# A nanobody against a bacterial STAS domain-containing protein

We begin with a nanobody of 125 residues, modelled with all three of its CDR loops against the first strand and a nearby helix of our target, a bacterial STAS domain-containing protein.

The target sequence: MLRITITTRPEGVTVALEGRLAGPWVDELARCWKALTVTQDARAVCVELDAVTFIDAAGKALLGTMHEQGVALAASGCMTRAILEEIREH

The starting design: EVQLVESGGGLVQPGGSLRLSCAASGFDVIYNTMAWFRQAPGKEREGVSGIISILGDTYYADSVKGRFTISSDNAKNTVYLQMNSLRPEDTAVYYCARGAIFIDGWWDESEYDYWGKGTLVTVSS

In silico complex, binder last:
């Protein structure tokens, strides 16, 4: 189960992810991201990963694509920071 | 502060139509799951229709499919329920509710964290 929370700020949006970014939930995040690009500049989007407990290969690929388009990825936990460093190396 | 204000209820004859509105404040409708629930006297509250505006997804209970249409005006931060071909069994208090953008079961009232006070719809001759 993945929970996605989108909070609007004057300068953009924060996308908070909670749980497992894996399986069908990667597709749901991708649908949400595609829809967000209609209304938001990617550089105004920040994805918060601290409540994520697991990310599969497809999830890492999606986050990498979003990051390449300018989305900020935020994580402070040991496991999520390691995943973030892996994404940034590509 | 999150608020949901329903309006548009009233008395209507069978076969008639009503349009309910849910004006939201304190959050953006486009980034949330919004739903209509109803509770008839002596019955449990039940899901009627749901919408995830940013994705264009809509949901309906079997009892209202083809008669009710859910929509949103994201610029006005408002959700609508167009109710056509109304029947006496549609008589209920209708509630607007908000949940996270992805929830487990749109019909499950436990997935919604904010509720309006409701608007009464009475269908009788």
């Amino acid at each position: 189960m993945l929970r996605i929370t989108i909070t609007t700020r004057p300068e953009g949006v924060t996308v908070a992810l909670e749980g497992r970014l894996a399986g069908p939930w990667v597709d749901e995040l991708a649908r949400c991201w595609k829809a967000l690009t209609v209304t938001q500049d990617a550089r105004a989007v920040c994805v918060e990963l601290d409540a994520v407990t697991f990310i599969d290969a497809a999830g890492k690929a999606l986050l990498g694509t979003m990051h390449e388009q300018g989305v900020a990825l935020a994580a402070s936990g040991c496991m999520t920071r390691a995943i973030l460093e892996e994404i940034r190396e590509h | 502060e999150v608020q949901l204000v329903e309006s548009g209820g009233g008395l209507v004859q069978p076969g008639g139509s009503l349009r309910l509105s849910c004006a939201a404040s304190g959050f953006d409708v486009i980034y949330n799951t919004m739903a209509w629930f109803r509770q008839a006297p002596g019955k449990e509250r039940e899901g009627v229709s749901g919408i995830i505006s940013i994705l264009g997804d809509t949901y309906y209970a079997d009892s209202v499919k083809g008669r009710f249409t859910i929509s949103s005006d994201n610029a006005k931060n408002t959700v609508y329920l167009q109710m056509n071909s109304l029947r006496p069994e549609d008589t209920a208090v209708y509630y607007c509710a908000r949940g996270a953008i992805f929830i487990d079961g749109w019909w499950d009232e436990s997935e919604y964290d904010y509720w309006g006070k409701g608007t009464l719809v009475t269908v009788s001759s």

Numbering runs sequentially along each chain and follows no antibody scheme. In the binder's CDR1, D28 hydrogen-bonds to target T8, while Y31 rests on target I6, V13 and L36. CDR2 follows the helix: I54 meets target A35 and L36, L55 covers target R31 and C32, and D57 forms a salt bridge with that arginine. In CDR3, I101 lies against target I4 and I6. All structures and outcomes here are computed predictions, and real binding may differ.

We compare each candidate with the incumbent, the best design so far.

1. The predicted consequence of Y31->R + D104->F is greatly weakened binding. The candidate cannot be placed reliably, so we have only the old contacts to go on. Binder Y31 sits among hydrophobic side chains, which probably suit a charged arginine poorly, whereas D104 only grazes target M1. Either swap could contribute.

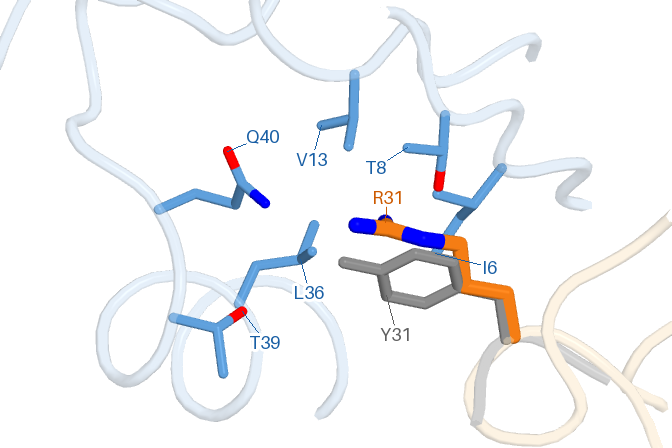
Y31->R, laid onto the earlier design's pose near target I6, V13 and L36, with the old side chain gray, the new one orange and target residues blue. The close-ups each come from a single predicted structure, whose polar contacts are dashed; the text counts only contacts that most of the models share.

2. If L55->F + F102->Y is engineered into this binder, the target is expected to find it a looser partner. No dependable pose emerges. A rigid ring may fit less well than leucine over target R31 and C32, but we cannot clear the tyrosine, even though binder F102 has no stable contact to lose.

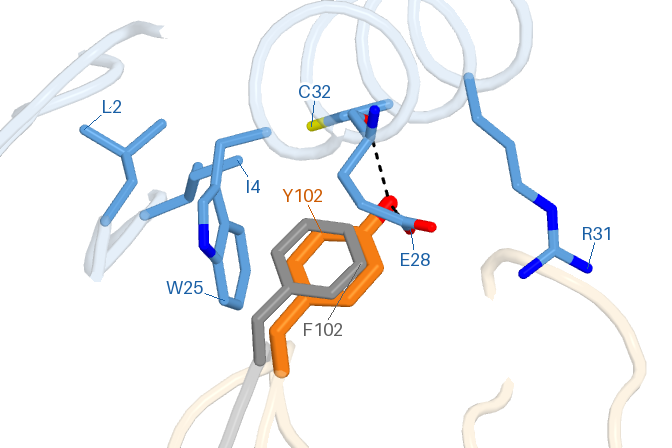
F102->Y, with target L2, I4, W25 and E28.

3. Under F102->I, the modelled interface becomes stronger. Where phenylalanine makes no lasting contact, isoleucine settles against target M1, and binder Y31 gains contact with target T8. The smaller, branched side chain may let CDR3 sit more comfortably at the start of the strand. This becomes our incumbent.

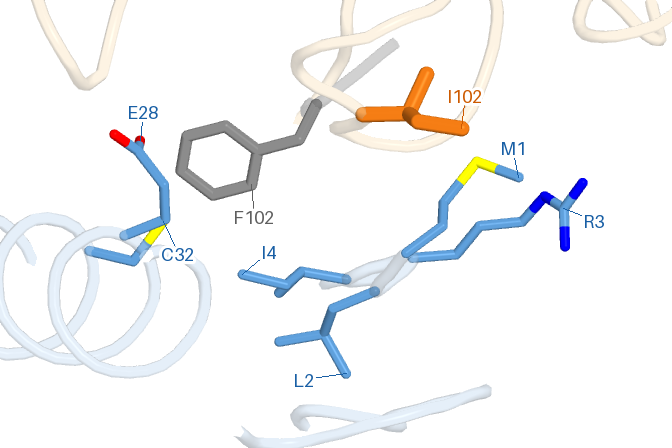
F102->I, with target M1, L2, R3 and I4.

4. The binder with D57->Q + D104->V is predicted to bind far less avidly than the incumbent. Its placement is uncertain. Neutral glutamine cannot keep the salt bridge to target R31, and valine replaces an aspartate that now leans on target W25. We cannot separate the two effects.

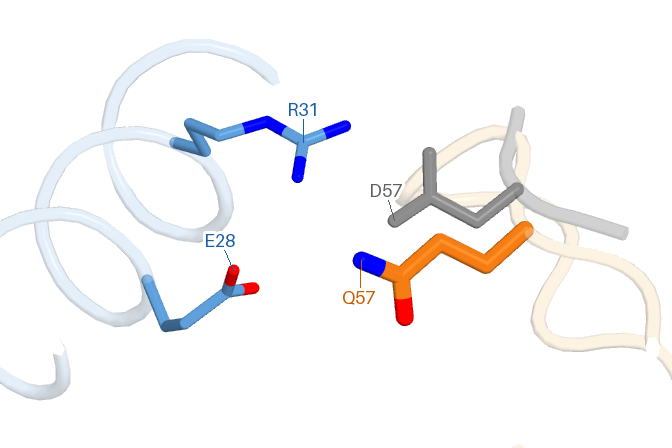
D57->Q, with target E28 and R31.

5. With L55->E, the binder appears in the model to bind less tightly. Glutamate still lies over target R31 and C32, and even adds a salt bridge to the arginine. But the backbone hydrogen bond to that arginine goes, and the new negative charge sits near target E28. Repulsion plausibly helps outweigh the gain.

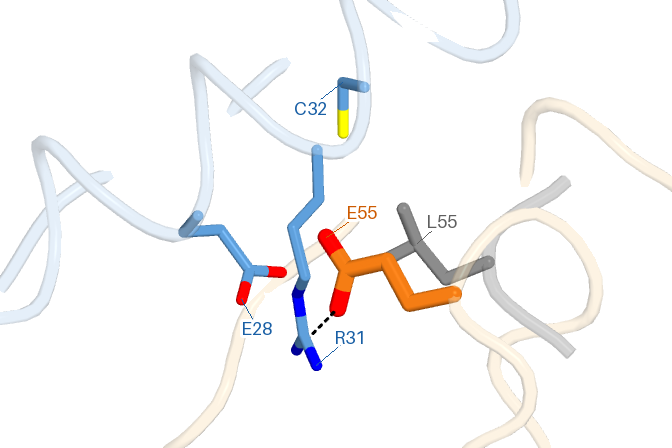
L55->E, with target E28, R31 and C32.

6. The computed consequence of A100->G is weakened binding. Alanine brushes target I4 and T5, and glycine just as lightly meets target R3 and I4. The losses lie elsewhere: binder L55 gives up its backbone hydrogen bond to target R31, and I102 leaves target M1. Glycine's flexibility may unsettle the loop.

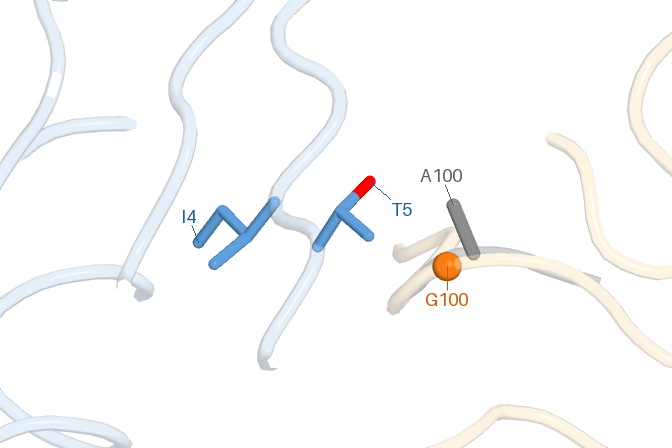
A100->G, with target I4 and T5.

7. If we introduce I54->T, the target is expected to find the binder a much looser partner. No reliable pose remains. Threonine is shorter than isoleucine and carries a hydroxyl, probably a poor match for the nonpolar patch that isoleucine covers at target A35 and L36.

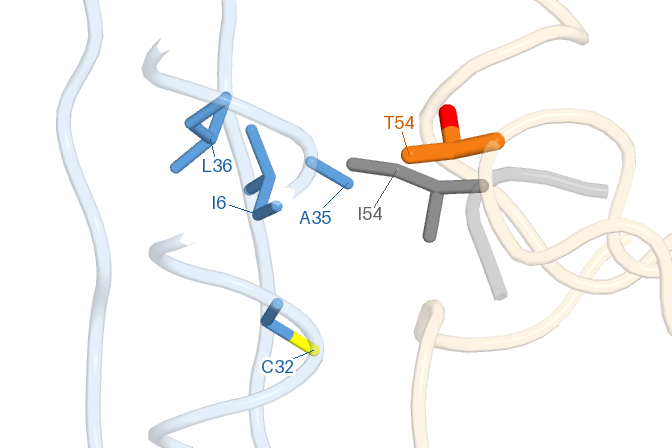
I54->T, with target C32, A35 and L36.

8. Under E111->R, the predicted interface becomes much weaker. This CDR3 glutamate forms a salt bridge with target R3, whereas arginine only rests against target M1. Since this is a single swap, we can reasonably infer that the charge pairing matters a great deal.

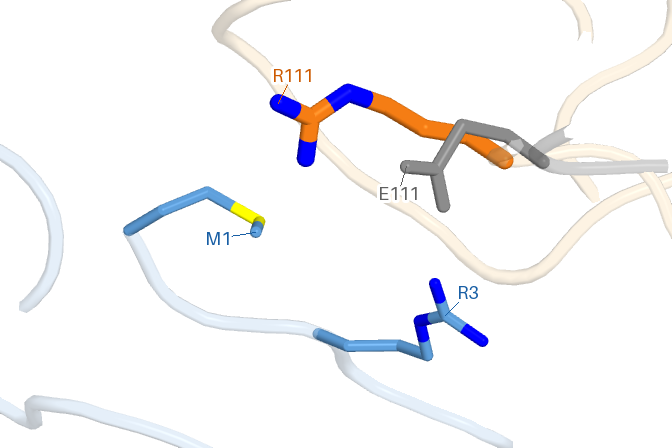
E111->R, with target M1 and R3.

9. The binder with I54->V is expected to bind less avidly than the incumbent. One carbon shorter, valine loses target L36 and scarcely reaches A35. Binder Y31 also loses target T8, and I102 loses target M1. The penalty is milder than threonine's, suggesting that both reach and hydrophobicity count.

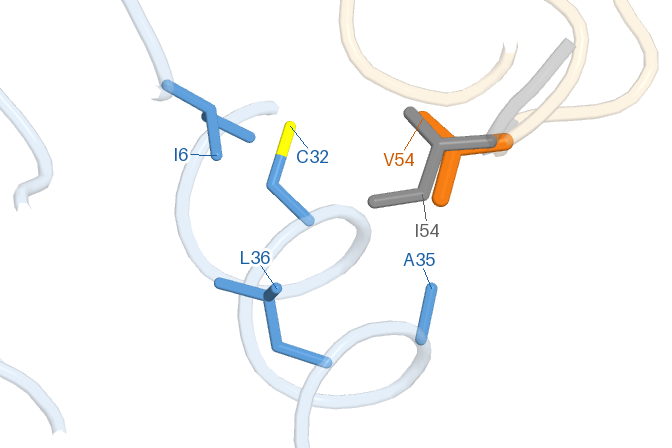
I54->V, with target C32, A35 and L36.

10. With D28->T + Y31->F, the modelled binder holds the target less tightly. Phenylalanine keeps target I6 and L36, but target T8 loses both its hydrogen bond and its contact with the ring. In CDR3, I101 gains target I6, and D104 replaces I102 against target M1. Letting go of T8 may explain the decline, though both swaps share in that.

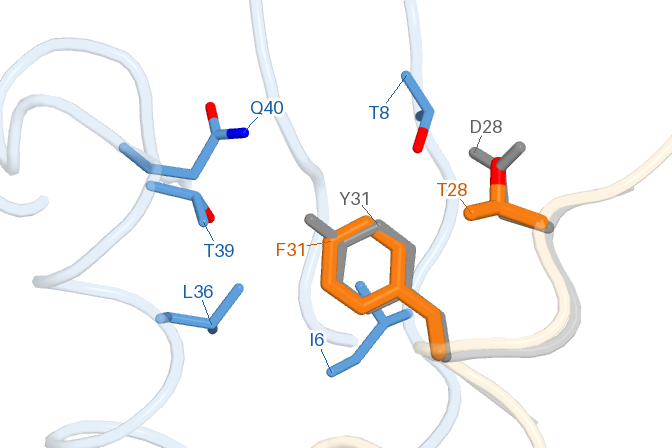
D28->T + Y31->F, with target I6, T8 and L36.

11. The predicted consequence of Y31->V + D104->F is sharply weakened binding. We have no trustworthy pose to inspect. Valine is probably too small to span target I6, T8 and L36 as tyrosine does, and phenylalanine may crowd target W25. D104->F also appears in the first candidate, so neither result isolates the tyrosine.

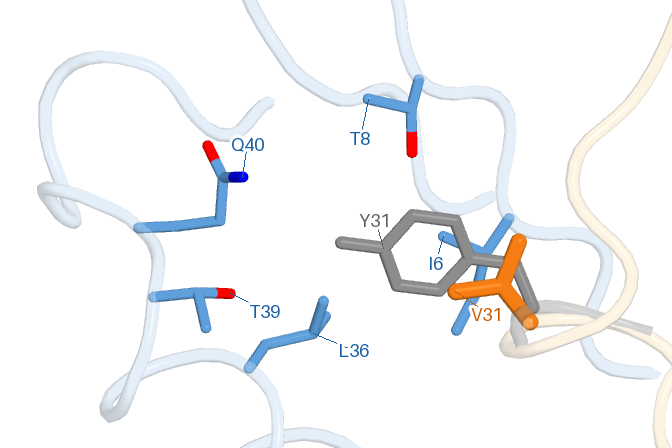
Y31->V, with target I6, T8 and L36.

12. If Y31->P + L55->F is built in, the target is predicted to find this a far looser partner. Again the placement is unresolved. Proline removes the aromatic ring and constrains the CDR1 backbone, while phenylalanine adds bulk over target R31 and C32. Either could disturb the fit.

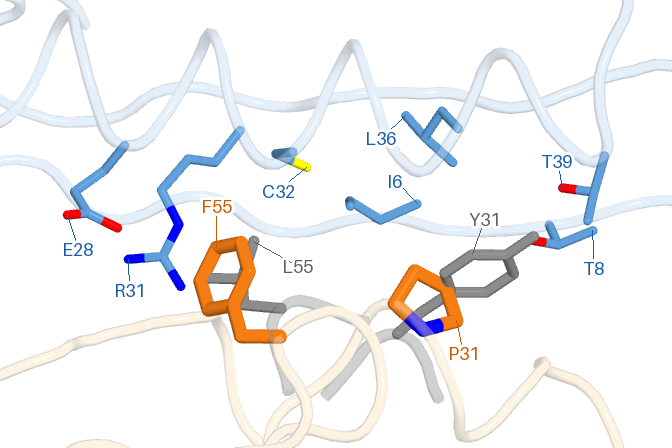
Y31->P + L55->F, with target I6, T8, R31, C32 and L36.

13. Under L55->I + I101->N, the computed interface becomes much weaker. Isoleucine at binder position 55 keeps leucine's contacts. Asparagine keeps the backbone-to-backbone hydrogen bond with target I4 but loses the packing against it, and binder I102 slips off target M1. Suspicion falls on putting a polar amide in a hydrophobic spot, though that swap is not tested alone.

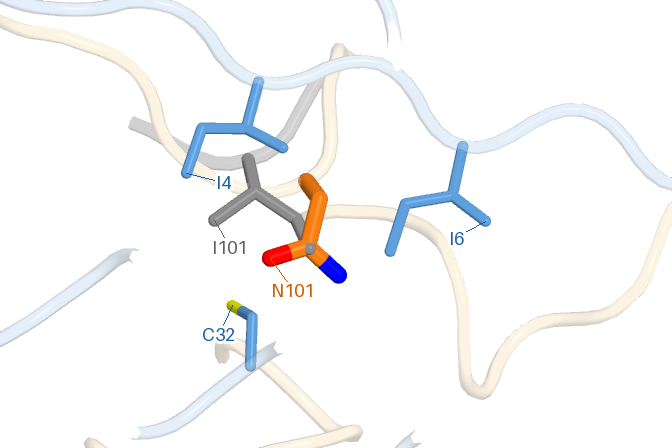
I101->N, with target I4, I6 and C32.

14. The binder with L55->H + A100->P is predicted to bind more avidly than the incumbent. Histidine lies against target E28 and R31 and hydrogen-bonds to both, where leucine bonds only to R31, through the backbone. Proline trades alanine's glancing contacts for packing against target R3, and may stiffen CDR3. Binder I54 also gains target C32. Either swap could be responsible, and we carry both forward.

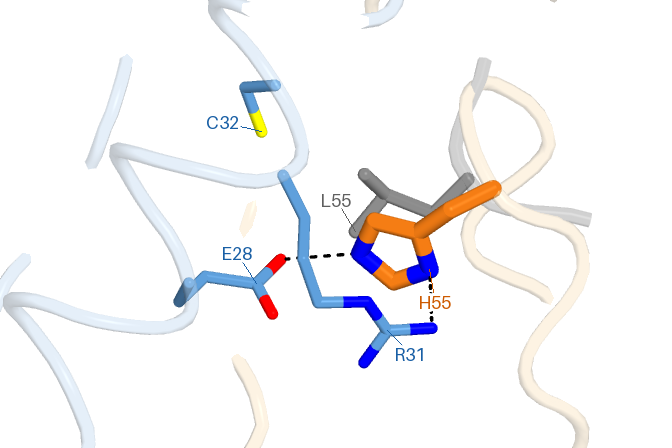
L55->H, with target E28, R31 and C32.

15. With D57->S + I101->M, the binder appears in the model to bind far less tightly. It finds no convincing pose. Serine removes a negative charge near target E28, but also the salt bridge to target R31. Flexible methionine may fit poorly where isoleucine now nestles among target I4, E28 and C32.

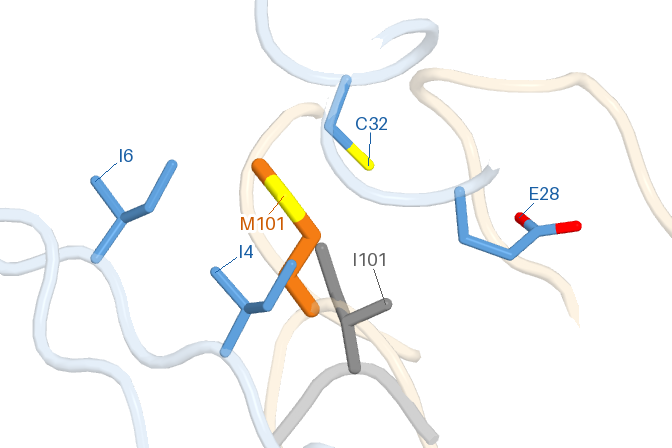
I101->M, with target I4, I6, E28 and C32.

16. The predicted consequence of I54->L + I103->G is strengthened binding. Leucine keeps the contacts with target C32, A35 and L36. In CDR3, glycine gives up isoleucine's packing against target W25 and E28, only skimming the latter. Binder H55 gains target C32, but loses its packing against target E28 and its hydrogen bond to target R31. These contacts do not explain the improvement. Both swaps join the incumbent.

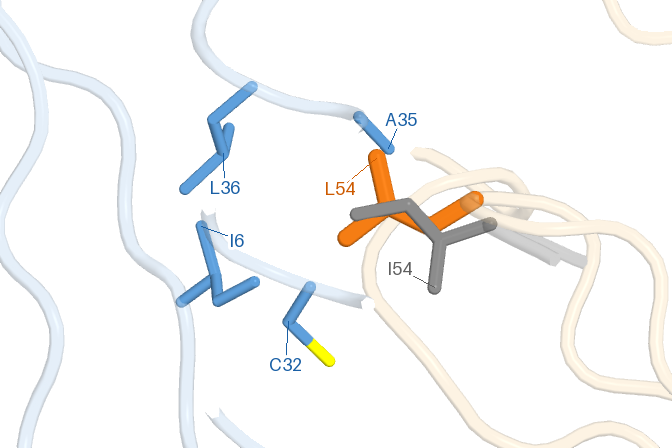
I54->L, with target C32, A35 and L36.

17. If H55->E + I101->A is engineered in, the target is expected to find the binder a looser partner. Glutamate forms a salt bridge with target R31 and hydrogen bonds involving the backbone at R31 and C32, but faces target E28 with a like charge where histidine makes a hydrogen bond. Alanine keeps the backbone bond to target I4, yet trades packing against target I4, E28 and C32 for I6. Binder L54 loses target C32, and I102 loses target R3. New CDR1 hydrogen bonds to target T8, T39 and Q40 apparently cannot compensate.

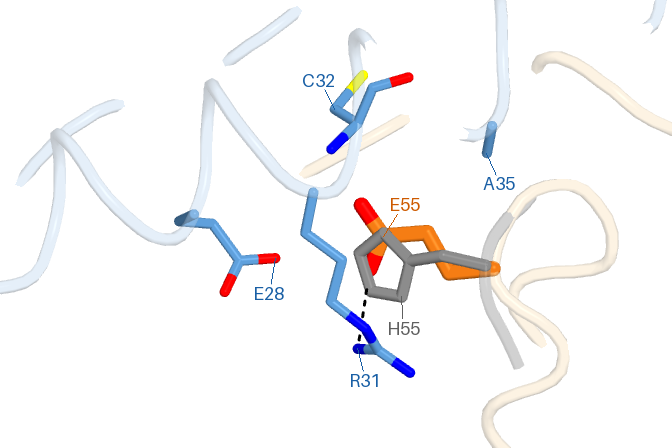
H55->E, with target E28, R31 and C32.

Our best design is therefore candidate 16, carrying I54->L + L55->H + A100->P + F102->I + I103->G. It has a confidently modelled interface and is predicted to bind far better than the starting design.

Its sequence: EVQLVESGGGLVQPGGSLRLSCAASGFDVIYNTMAWFRQAPGKEREGVSGIISLHGDTYYADSVKGRFTISSDNAKNTVYLQMNSLRPEDTAVYYCARGPIIGDGWWDESEYDYWGKGTLVTVSS

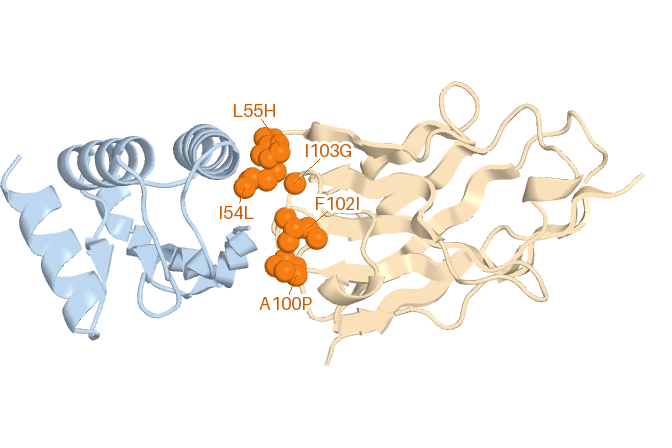
The whole final complex, with the target pale blue, the binder pale orange and side chains that differ from the start as orange spheres.

So what does this target want? The predictions favor hydrophobic coverage of its strand and helix. That means a large aliphatic residue at binder position 54 over target C32, A35 and L36. On the evidence of paired swaps, it also means keeping binder Y31 against target I6 and T8, and I101 both packed against and backbone-bonded to target I4. Binder P100 and I102 add contact with target R3.

Around that core, the predictions favor an acidic partner for each of two target arginines: binder E111 for R3 and, less certainly, D57 for R31. At binder position 55 they favor histidine, which can hydrogen-bond to target E28, though it arrives together with the proline.

The things to avoid, by these predictions, are a negative charge at binder position 55, a positive charge at 111, a short or polar side chain at 54, and glycine at 100. An extra salt bridge here need not help if it also brings like charges together.